User: What surface does this minibinder cover on its target, the ribosome maturation factor RimM from a Saprospiraceae bacterium?

Target: MDEFIAIGHTQKPHALTGELKVFVEEAYLEDFLQAPMVFLDLKGQKLPFFVEQVRGEGAMIVAFEDINSREDAEKISKKELFIRQQDLIPDTERQLPVKDLEYSDYIGFQIQDTQLGAVGVIEDIAELPQQEMAVVQYKEKEILIPLNQTWIVEVLEQQRIVLMDLPEGLLDL

Starting binder: QRRRRERRLRLLERRFERNKAYYEEFRDERRELLRKMRDLVEGDDDDKERIQELMRMLDKFVKQMRKAAKEEEEKEEKQ

Predicted structure:
């Protein structure tokens, strides 16, 4: 039996070509874009659809296979959108984190290491090609600490602490 | 924040376009299965067993496409 996960919904048709505006929850955006098929609930049945094109900077505009007119698009407008659990990307194969952390929200939080204790306050976030880096003053020097999710143990929001388990020697650079 | 989201979306779009190419094999067979499923629902012929059979046939094609896409990615990463 297939297990379906609600990930968003179709919205109104876009243009006359069969495209639709589609909302997808951020946690499932990678899954939506990588899945071979997605599902819409039509008359109580979850039917498969193939995504042919995705575009748009703000709202996501989607072209589905064989949906080629505004009339076609209207038939699938405002429908709940699903992906099967078997079609989710395994966590080990994801290129983006399942939870999208906005690291800029943690400017002003203190980094604490499980071994060393207090390290310093995040003063800024530097974006390098493959890794966000916390800019921290440590022992009167500016250092960059990778915000690697495997090193983040816990974010204590009320205490404004990012608890990390940093690799040995990282701070000795 | 908006710059990080835009970068992430561009990376996802590039991977989407690559995966899409692998799904073009069996396109006609896939589209026929989809059309049959939609016709059953639209025609009030609520034959859930037939829809499930068509889904199993579709899954066979899709499984082959995902395997081929994964193998090509592994080949490119080792180059």
């Amino acid at each position: 039996m297939d297990e379906f996960i609600a990930i968003g919904h179709t919205q109104k048709p876009h243009a006359l070509t069969g495209e639709l505006k589609v909302f997808v929850e951020e946690a499932y955006l990678e899954d939506f874009l990588q899945a071979p098929m997605v599902f819409l609930d039509l008359k109580g049945q979850k039917l498969p659809f193939f995504v042919e094109q995705v575009r748009g900077e703000g709202a996501m505009i989607v072209a589905f296979e064989d949906i080629n007119s505004r009339e076609d698009a209207e038939k699938i407008s405002k429908k709940e959108l699903f992906i099967r659990q078997q079609d989710l990307i395994p966590d080990t194969e994801r290129q983006l984190p399942v939870k999208d952390l906005e690291y800029s929200d943690y400017i002003g939080f203190q980094i604490q290491d499980t071994q060393l204790g207090a390290v310093g306050v995040i003063e800024d976030i530097a974006e390098l090609p493959q890794q966000e880096m916390a800019v921290v003053q440590y022992k009167e020097k500016e250092i960059l600490i990778p915000l690697n999710q495997t090193w983040i143990v816990e974010v204590l929001e009320q205490q404004r602490i990012v608890l990390m388990d940093l690799p040995e020697g990282l701070l000795d650079l | 924040q908006r710059r990080r989201r835009e970068r992430r979306l561009r990376l996802l779009e590039r991977r989407f376009e690559r995966n899409k190419a692998y799904y073009e094999e069996f396109r006609d067979e896939r589209r026929e299965l989809l059309r049959k499923m939609r016709d059953l629902v639209e025609g009030d012929d609520d034959d859930k067993e037939r829809i499930q059979e068509l889904m199993r046939m579709l899954d066979k094609f899709v499984k082959q496409m995902r395997k081929a896409a994964k193998e090509e990615e592994e080949k490119e990463e080792k180059q």

Advisor: Its two helices lie across strands and adjoining loops, covering a hydrophobic stretch that includes the target's Leu33, Pro36, Met37, Pro48, Phe49 and Phe50. Acidic target residues such as Glu26, Glu65 and Asp66 border it. All structures and binding effects here are a prediction model's estimates, presumably reasonable but not measured.

User: We start with that binder as the reference. Its Lys20, in the first helix, hydrogen-bonds to the backbone of target Glu52. Assess whether Lys20Arg damages binding.

Advisor: It doesn't; predicted binding improves, and this becomes the reference. Arg20 hydrogen-bonds to the backbone of target Ala35 and Val51 and rests against Phe50. Its branched tip probably bridges backbone groups that lysine cannot reach together. Binder Arg5 also gains a salt bridge to target Glu26.

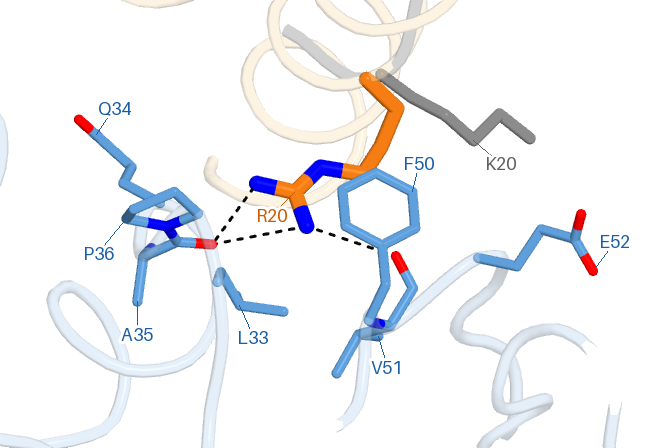
Lys20Arg near target Ala35, Phe50 and Val51, with the old side chain gray, the new one orange and target residues blue. The close-ups each come from a single predicted structure, whose polar contacts are dashed; a bond that most other predictions lack is treated as absent in the text.

User: Binder Leu12 touches target Leu29, Glu30 and Leu33, while binder Arg30 meets target Phe50 and pairs with Glu65. Will Leu12Val with Arg30Ile let the binder engage more strongly?

Advisor: No, far less strongly in the prediction. The binder shifts, Val12 keeps only target Leu33, and Ile30 keeps Phe50 without the salt bridge. Lost reach and lost charge could both matter.

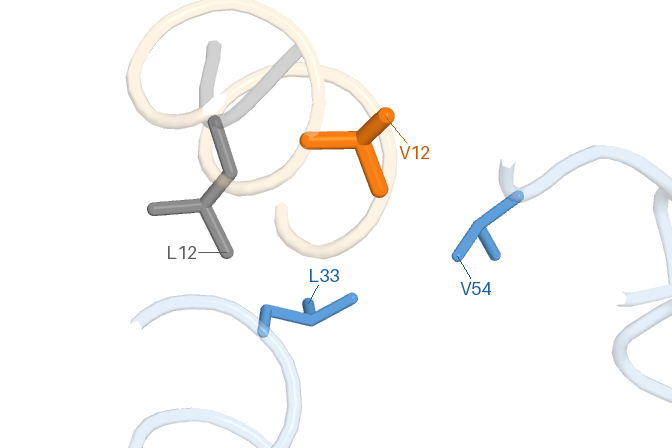
Leu12Val beside target Leu33 and Val54.

User: Further along the first helix, Arg38 lies against target Phe49. Would Arg38Met hurt how the binder sticks?

Advisor: Yes, it's predicted to hurt. Met38 trades Phe49 for target Leu42 and Leu47. Those hydrophobic contacts apparently cannot replace a long, positive side chain against an aromatic ring.

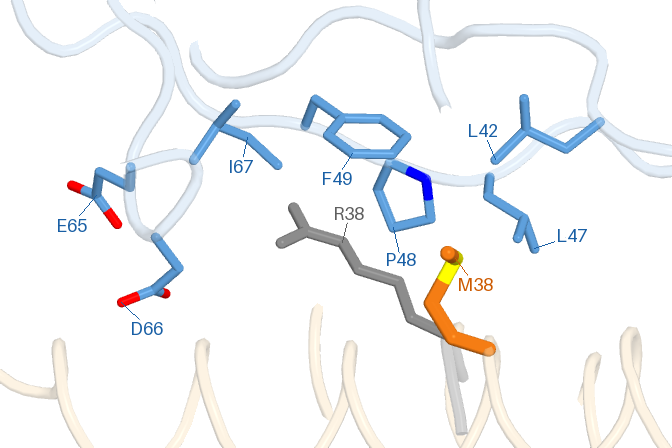
Arg38Met near target Leu42, Leu47 and Phe49.

User: Binder Arg5 pairs with target Glu26, and Leu12 has its contacts around target Leu33. Does Arg5Gly with Leu12Val make the binder stickier?

Advisor: No, it's expected to be less sticky. The binder moves, Gly5 has no lasting contact, and Val12 keeps target Leu29 and Leu33 but loses Glu30. Both setbacks with Val12 suggest that valine is too short, though it is never tested alone.

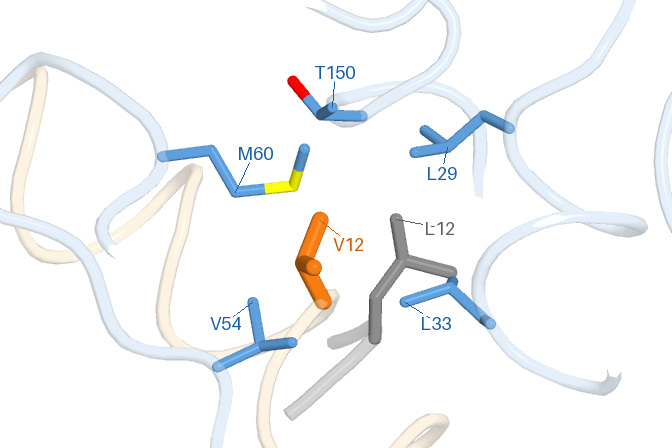
Leu12Val near target Leu29, Leu33 and Val54.

User: How would Arg38Thr, replacing the arginine on target Phe49, change the interaction?

Advisor: It would greatly weaken it, by prediction. Thr38 only grazes target Leu47, and binder Phe16 and Arg20 lose contacts too. Threonine is probably too short to reach the ring, and it suits helices poorly.

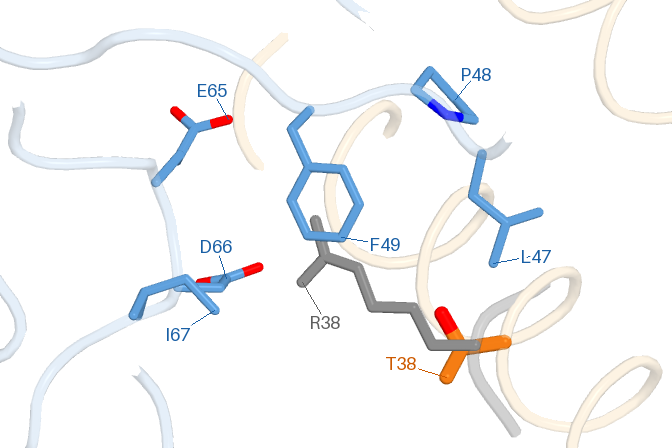
Arg38Thr near target Leu47, Pro48 and Phe49.

User: Binder Glu6 sits against target Glu57. Assess whether Glu6Val damages binding.

Advisor: It doesn't; predicted binding is stable, and the reference stays. Val6 still touches Glu57. Removing a like charge might be expected to help, but this peripheral contact seems to matter little.

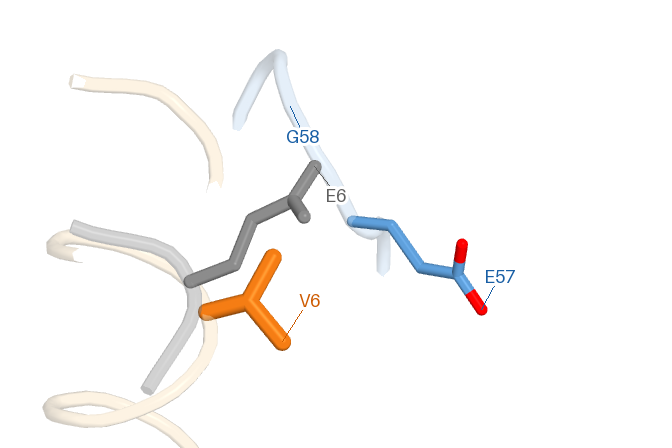
Glu6Val beside target Glu57 and Gly58.

User: Binder Arg7 touches target Tyr103 and Gln149 and pairs with Glu132, while Asp46, in the binder's loop, has no steady contact. Will Arg7Tyr with Asp46Pro strengthen engagement?

Advisor: No, modelled binding is about as strong, so neither is kept. Neither new residue holds on to the target. The binder shifts and its Arg4 finds target Gln149 and Ile152, perhaps making up for the loss.

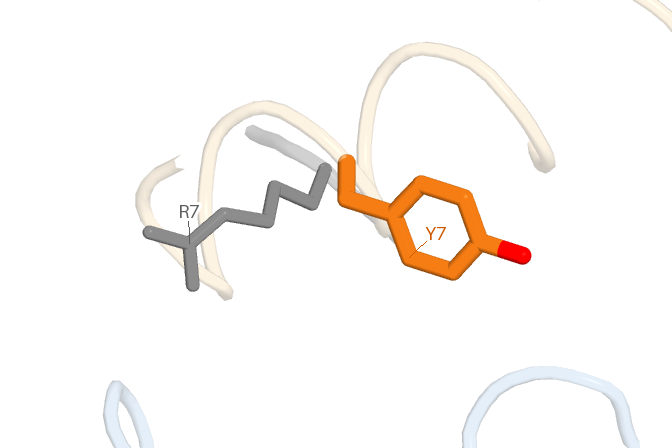
Arg7Tyr, with no target residue near enough to draw.

User: Binder Arg15 touches target Gln95 and pairs with Glu154, and Arg30 contacts target Phe50 and Glu65. Would Arg15Leu with Arg30His hurt?

Advisor: Yes, it's predicted to hurt badly. The binder is displaced, Leu15 keeps only target Gln95, and His30 hardly reaches Phe50. Both salt bridges vanish, a plausible cost on this acidic surface, though the two effects cannot be separated.

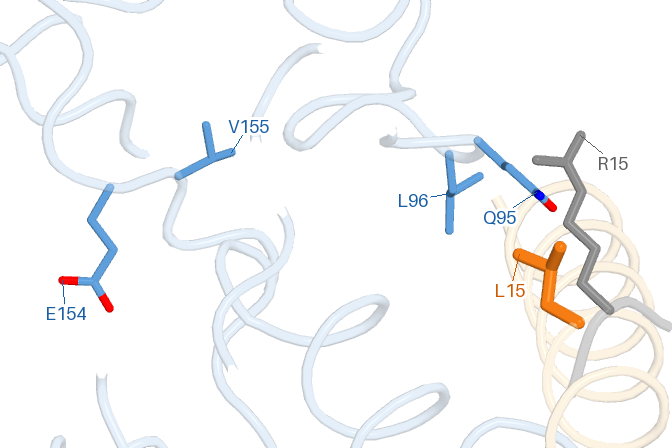
Arg15Leu near target Gln95 and Glu154.

User: Does Arg38Glu, reversing the charge against target Phe49, make the binder stickier?

Advisor: No, much less sticky in the model. Glu38 makes no lasting contact, and nearby target Glu65 and Asp66 may repel it. Like methionine and threonine, it loses Phe49, which suggests that this position needs arginine's reach and charge.

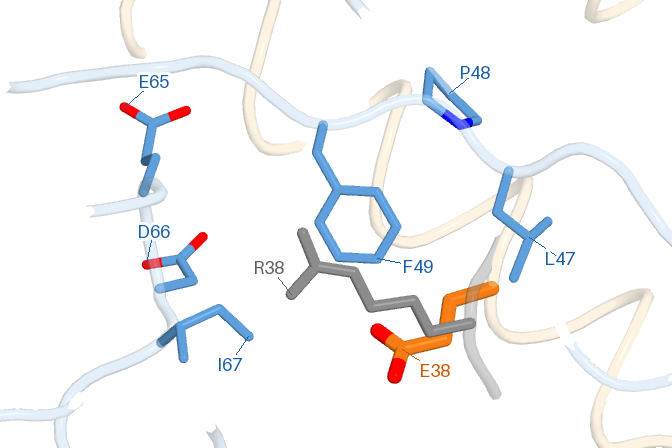
Arg38Glu near target Phe49, Glu65 and Asp66.

User: Binder Arg20 bonds to the backbone of target Ala35 and Val51 and touches Phe50. How would Arg20Val change the interaction?

Advisor: It is predicted to weaken it. Val20 just brushes target Val51 and Glu52. Its side chain cannot donate hydrogen bonds, which likely explains the loss.

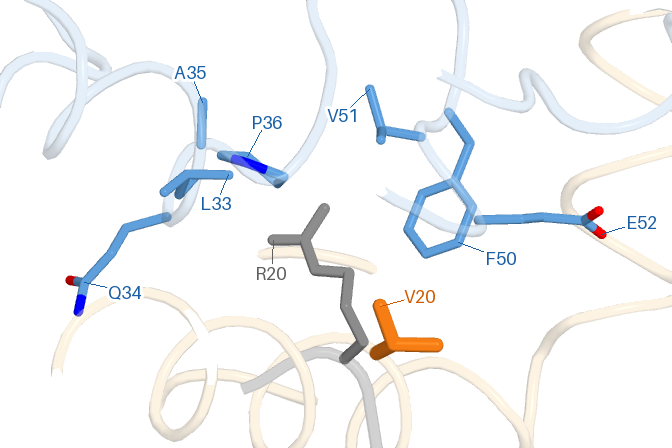
Arg20Val near target Ala35, Val51 and Glu52.

User: Assess whether Arg15Thr with Arg20Trp damages binding, given Arg15's contacts with target Gln95 and Glu154 and Arg20's backbone bonds.

Advisor: It does; predicted binding suffers greatly. Thr15 loses touch with the target, while Trp20 lies against target Phe50 and Glu52 without the backbone bonds. Bulk seems a poor substitute for those bonds, although Thr15 may share the blame.

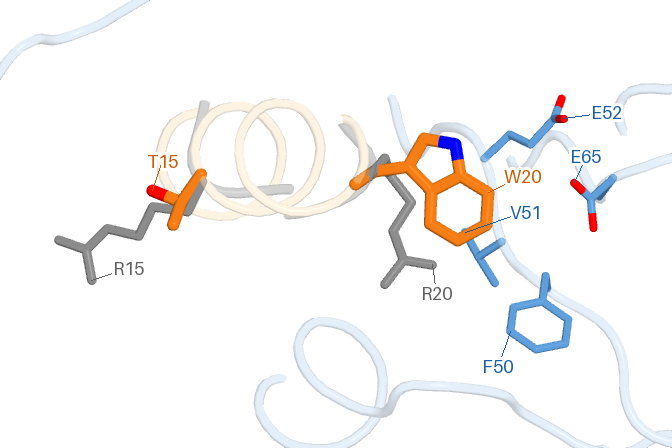
Arg20Trp, made together with Arg15Thr, near target Phe50, Val51 and Glu52.

User: Binder Arg5 pairs with target Glu26, and binder Asn19 skims target Leu33 and Gln34. Will Arg5Asn with Asn19Trp give stronger engagement?

Advisor: No, the prediction is weaker. Asn5 scarcely meets Glu26, and Trp19 finds no stable partner. Binder Phe16 and Arg20 also lose contacts, so either mutation may be unsettling the helix's fit.

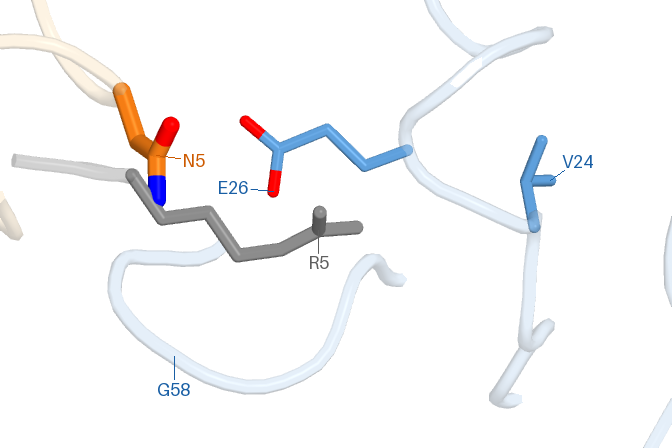
Arg5Asn near target Val24 and Glu26.

User: Binder Phe16 nestles among target Leu33 and Val51 through Val54. Would Phe16Trp hurt, combined with Arg5Asn at the Glu26 salt bridge?

Advisor: Yes, it's expected to hurt severely. Asn5 again barely reaches Glu26, Trp16 loses target Gln53 and Val54, and the binder shifts. This is a larger drop than in the other step with Asn5, hinting that tryptophan is too big for the site.

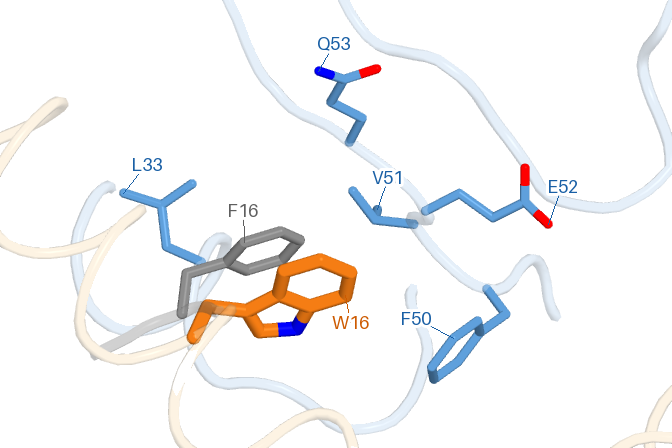
Phe16Trp near target Leu33, Val51, Glu52 and Gln53.

User: Binder Arg3 has no steady contact, and binder Glu42 pairs with target Lys75. Does Arg3Thr with Glu42Asp make it stickier?

Advisor: No, about equally sticky by prediction, so the reference stands. Thr3 stays free, and Asp42 pairs with target Lys43 instead, apparently an even exchange.

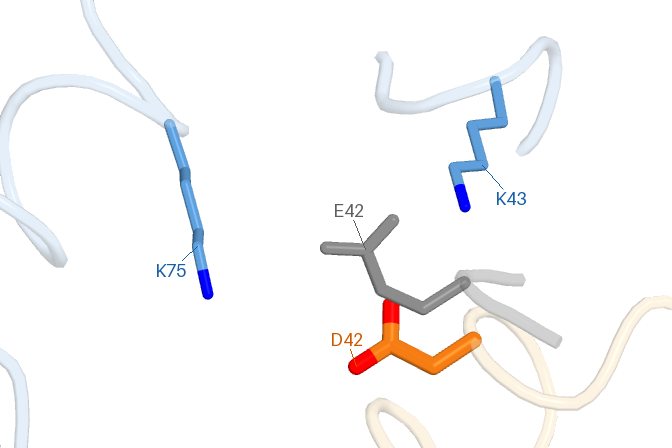
Glu42Asp near target Lys43 and Lys75.

User: Binder Gln1 has no steady contact, and binder Leu9 touches target Leu29 and Met60. How would Gln1Ser with Leu9Trp change the interaction?

Advisor: It would strengthen it in the model, and both mutations enter the reference. Trp9 keeps those contacts and extends over target Val54, Gly56 and Glu57. Ser1 remains free, so the broader ring is the likelier cause, though it isn't tested alone.

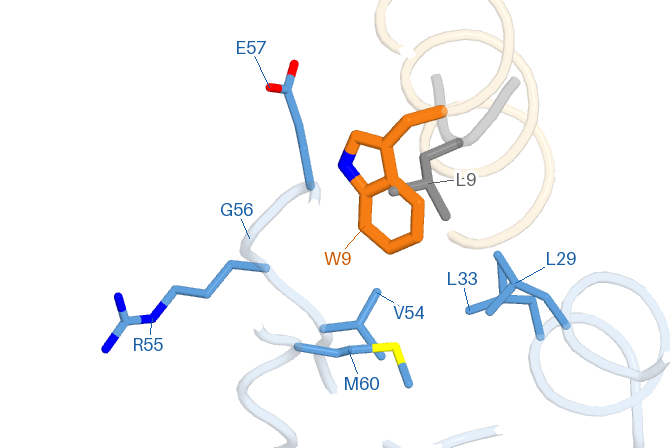
Leu9Trp among target Leu29, Val54, Gly56, Glu57 and Met60.

User: In this reference, binder Arg5 no longer has a steady target contact. Assess whether Arg5Gly damages binding.

Advisor: It doesn't; computed binding is stable, and the mutation isn't kept. Gly5 makes no contact either. With the Glu26 salt bridge already absent, there is probably little to lose.

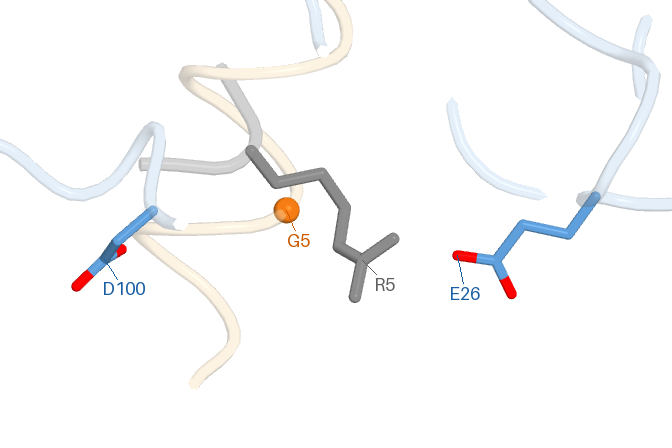
Arg5Gly near target Glu26 and Asp100.

User: Binder Arg31 touches target Glu65 and pairs with Asp66. Will Arg31Lys let it engage more strongly?

Advisor: No, about as strongly in the prediction, so Arg31 stays. Lys31 makes the same contacts, suggesting that either long, positive side chain serves here.

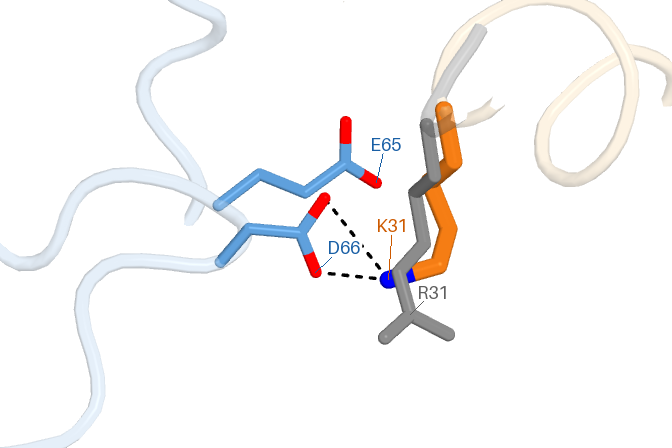
Arg31Lys beside target Glu65 and Asp66.

User: Binder Asn19 skims target Leu33 and Gln34, and Ile51, in the binder's second helix, touches target Gln45. Would Asn19Leu with Ile51Phe hurt?

Advisor: No, it's predicted to help, and both are carried forward. Leu19 settles against target Gln34, while Phe51 keeps Gln45 and adds Leu47. Fuller hydrophobic packing probably explains the gain, but either mutation could be responsible.

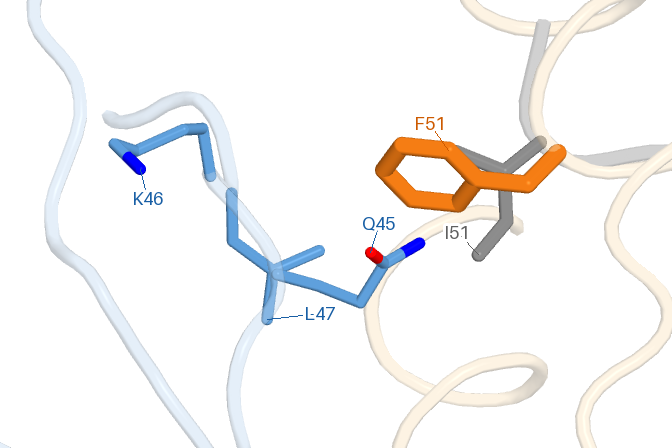
Ile51Phe near target Gln45, Lys46 and Leu47.

User: Which design is best overall?

Advisor: This latest reference, carrying Gln1Ser, Leu9Trp, Asn19Leu, Lys20Arg and Ile51Phe. It is predicted to bind far better than the start, with a confidently modelled interface.

Final binder: SRRRRERRWRLLERRFERLRAYYEEFRDERRELLRKMRDLVEGDDDDKERFQELMRMLDKFVKQMRKAAKEEEEKEEKQ

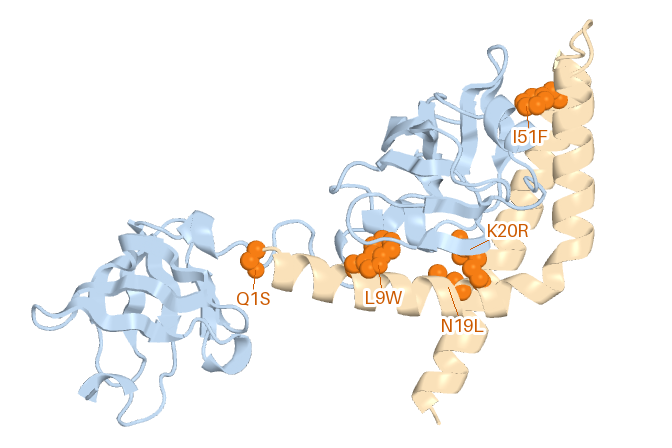
The final complex, with the target pale blue, the binder pale orange and side chains that differ from the start as orange spheres.

User: What does this target want from a binder?

Advisor: The predictions favor hydrophobic side chains sized to their sites, with arginines between them. On the binder's first helix, Trp9, Leu12 and Phe16 cover the patch around target Leu29, Leu33 and Val54, and Leu19 meets Gln34. On the second, Phe51 reaches target Leu47, while the untested Met55, Leu58 and Val62 together cover Pro36, Met37, Phe39 and Pro48.

The clearest preferences are for binder Arg20, bonding to the target backbone, and Arg38, against target Phe49. Positive charge also suits binder positions 30 and 31, facing target Glu65 and Asp66, with lysine acceptable at 31. Binder positions 3, 6, 7, 42 and 46 appear tolerant.

The predictions argue against replacing Arg20 or Arg38, especially with a short or acidic residue at 38. On weaker evidence from paired mutations, they also disfavor shrinking Leu12, enlarging Phe16, placing tryptophan at 19, or removing the charge from Arg15 or Arg30.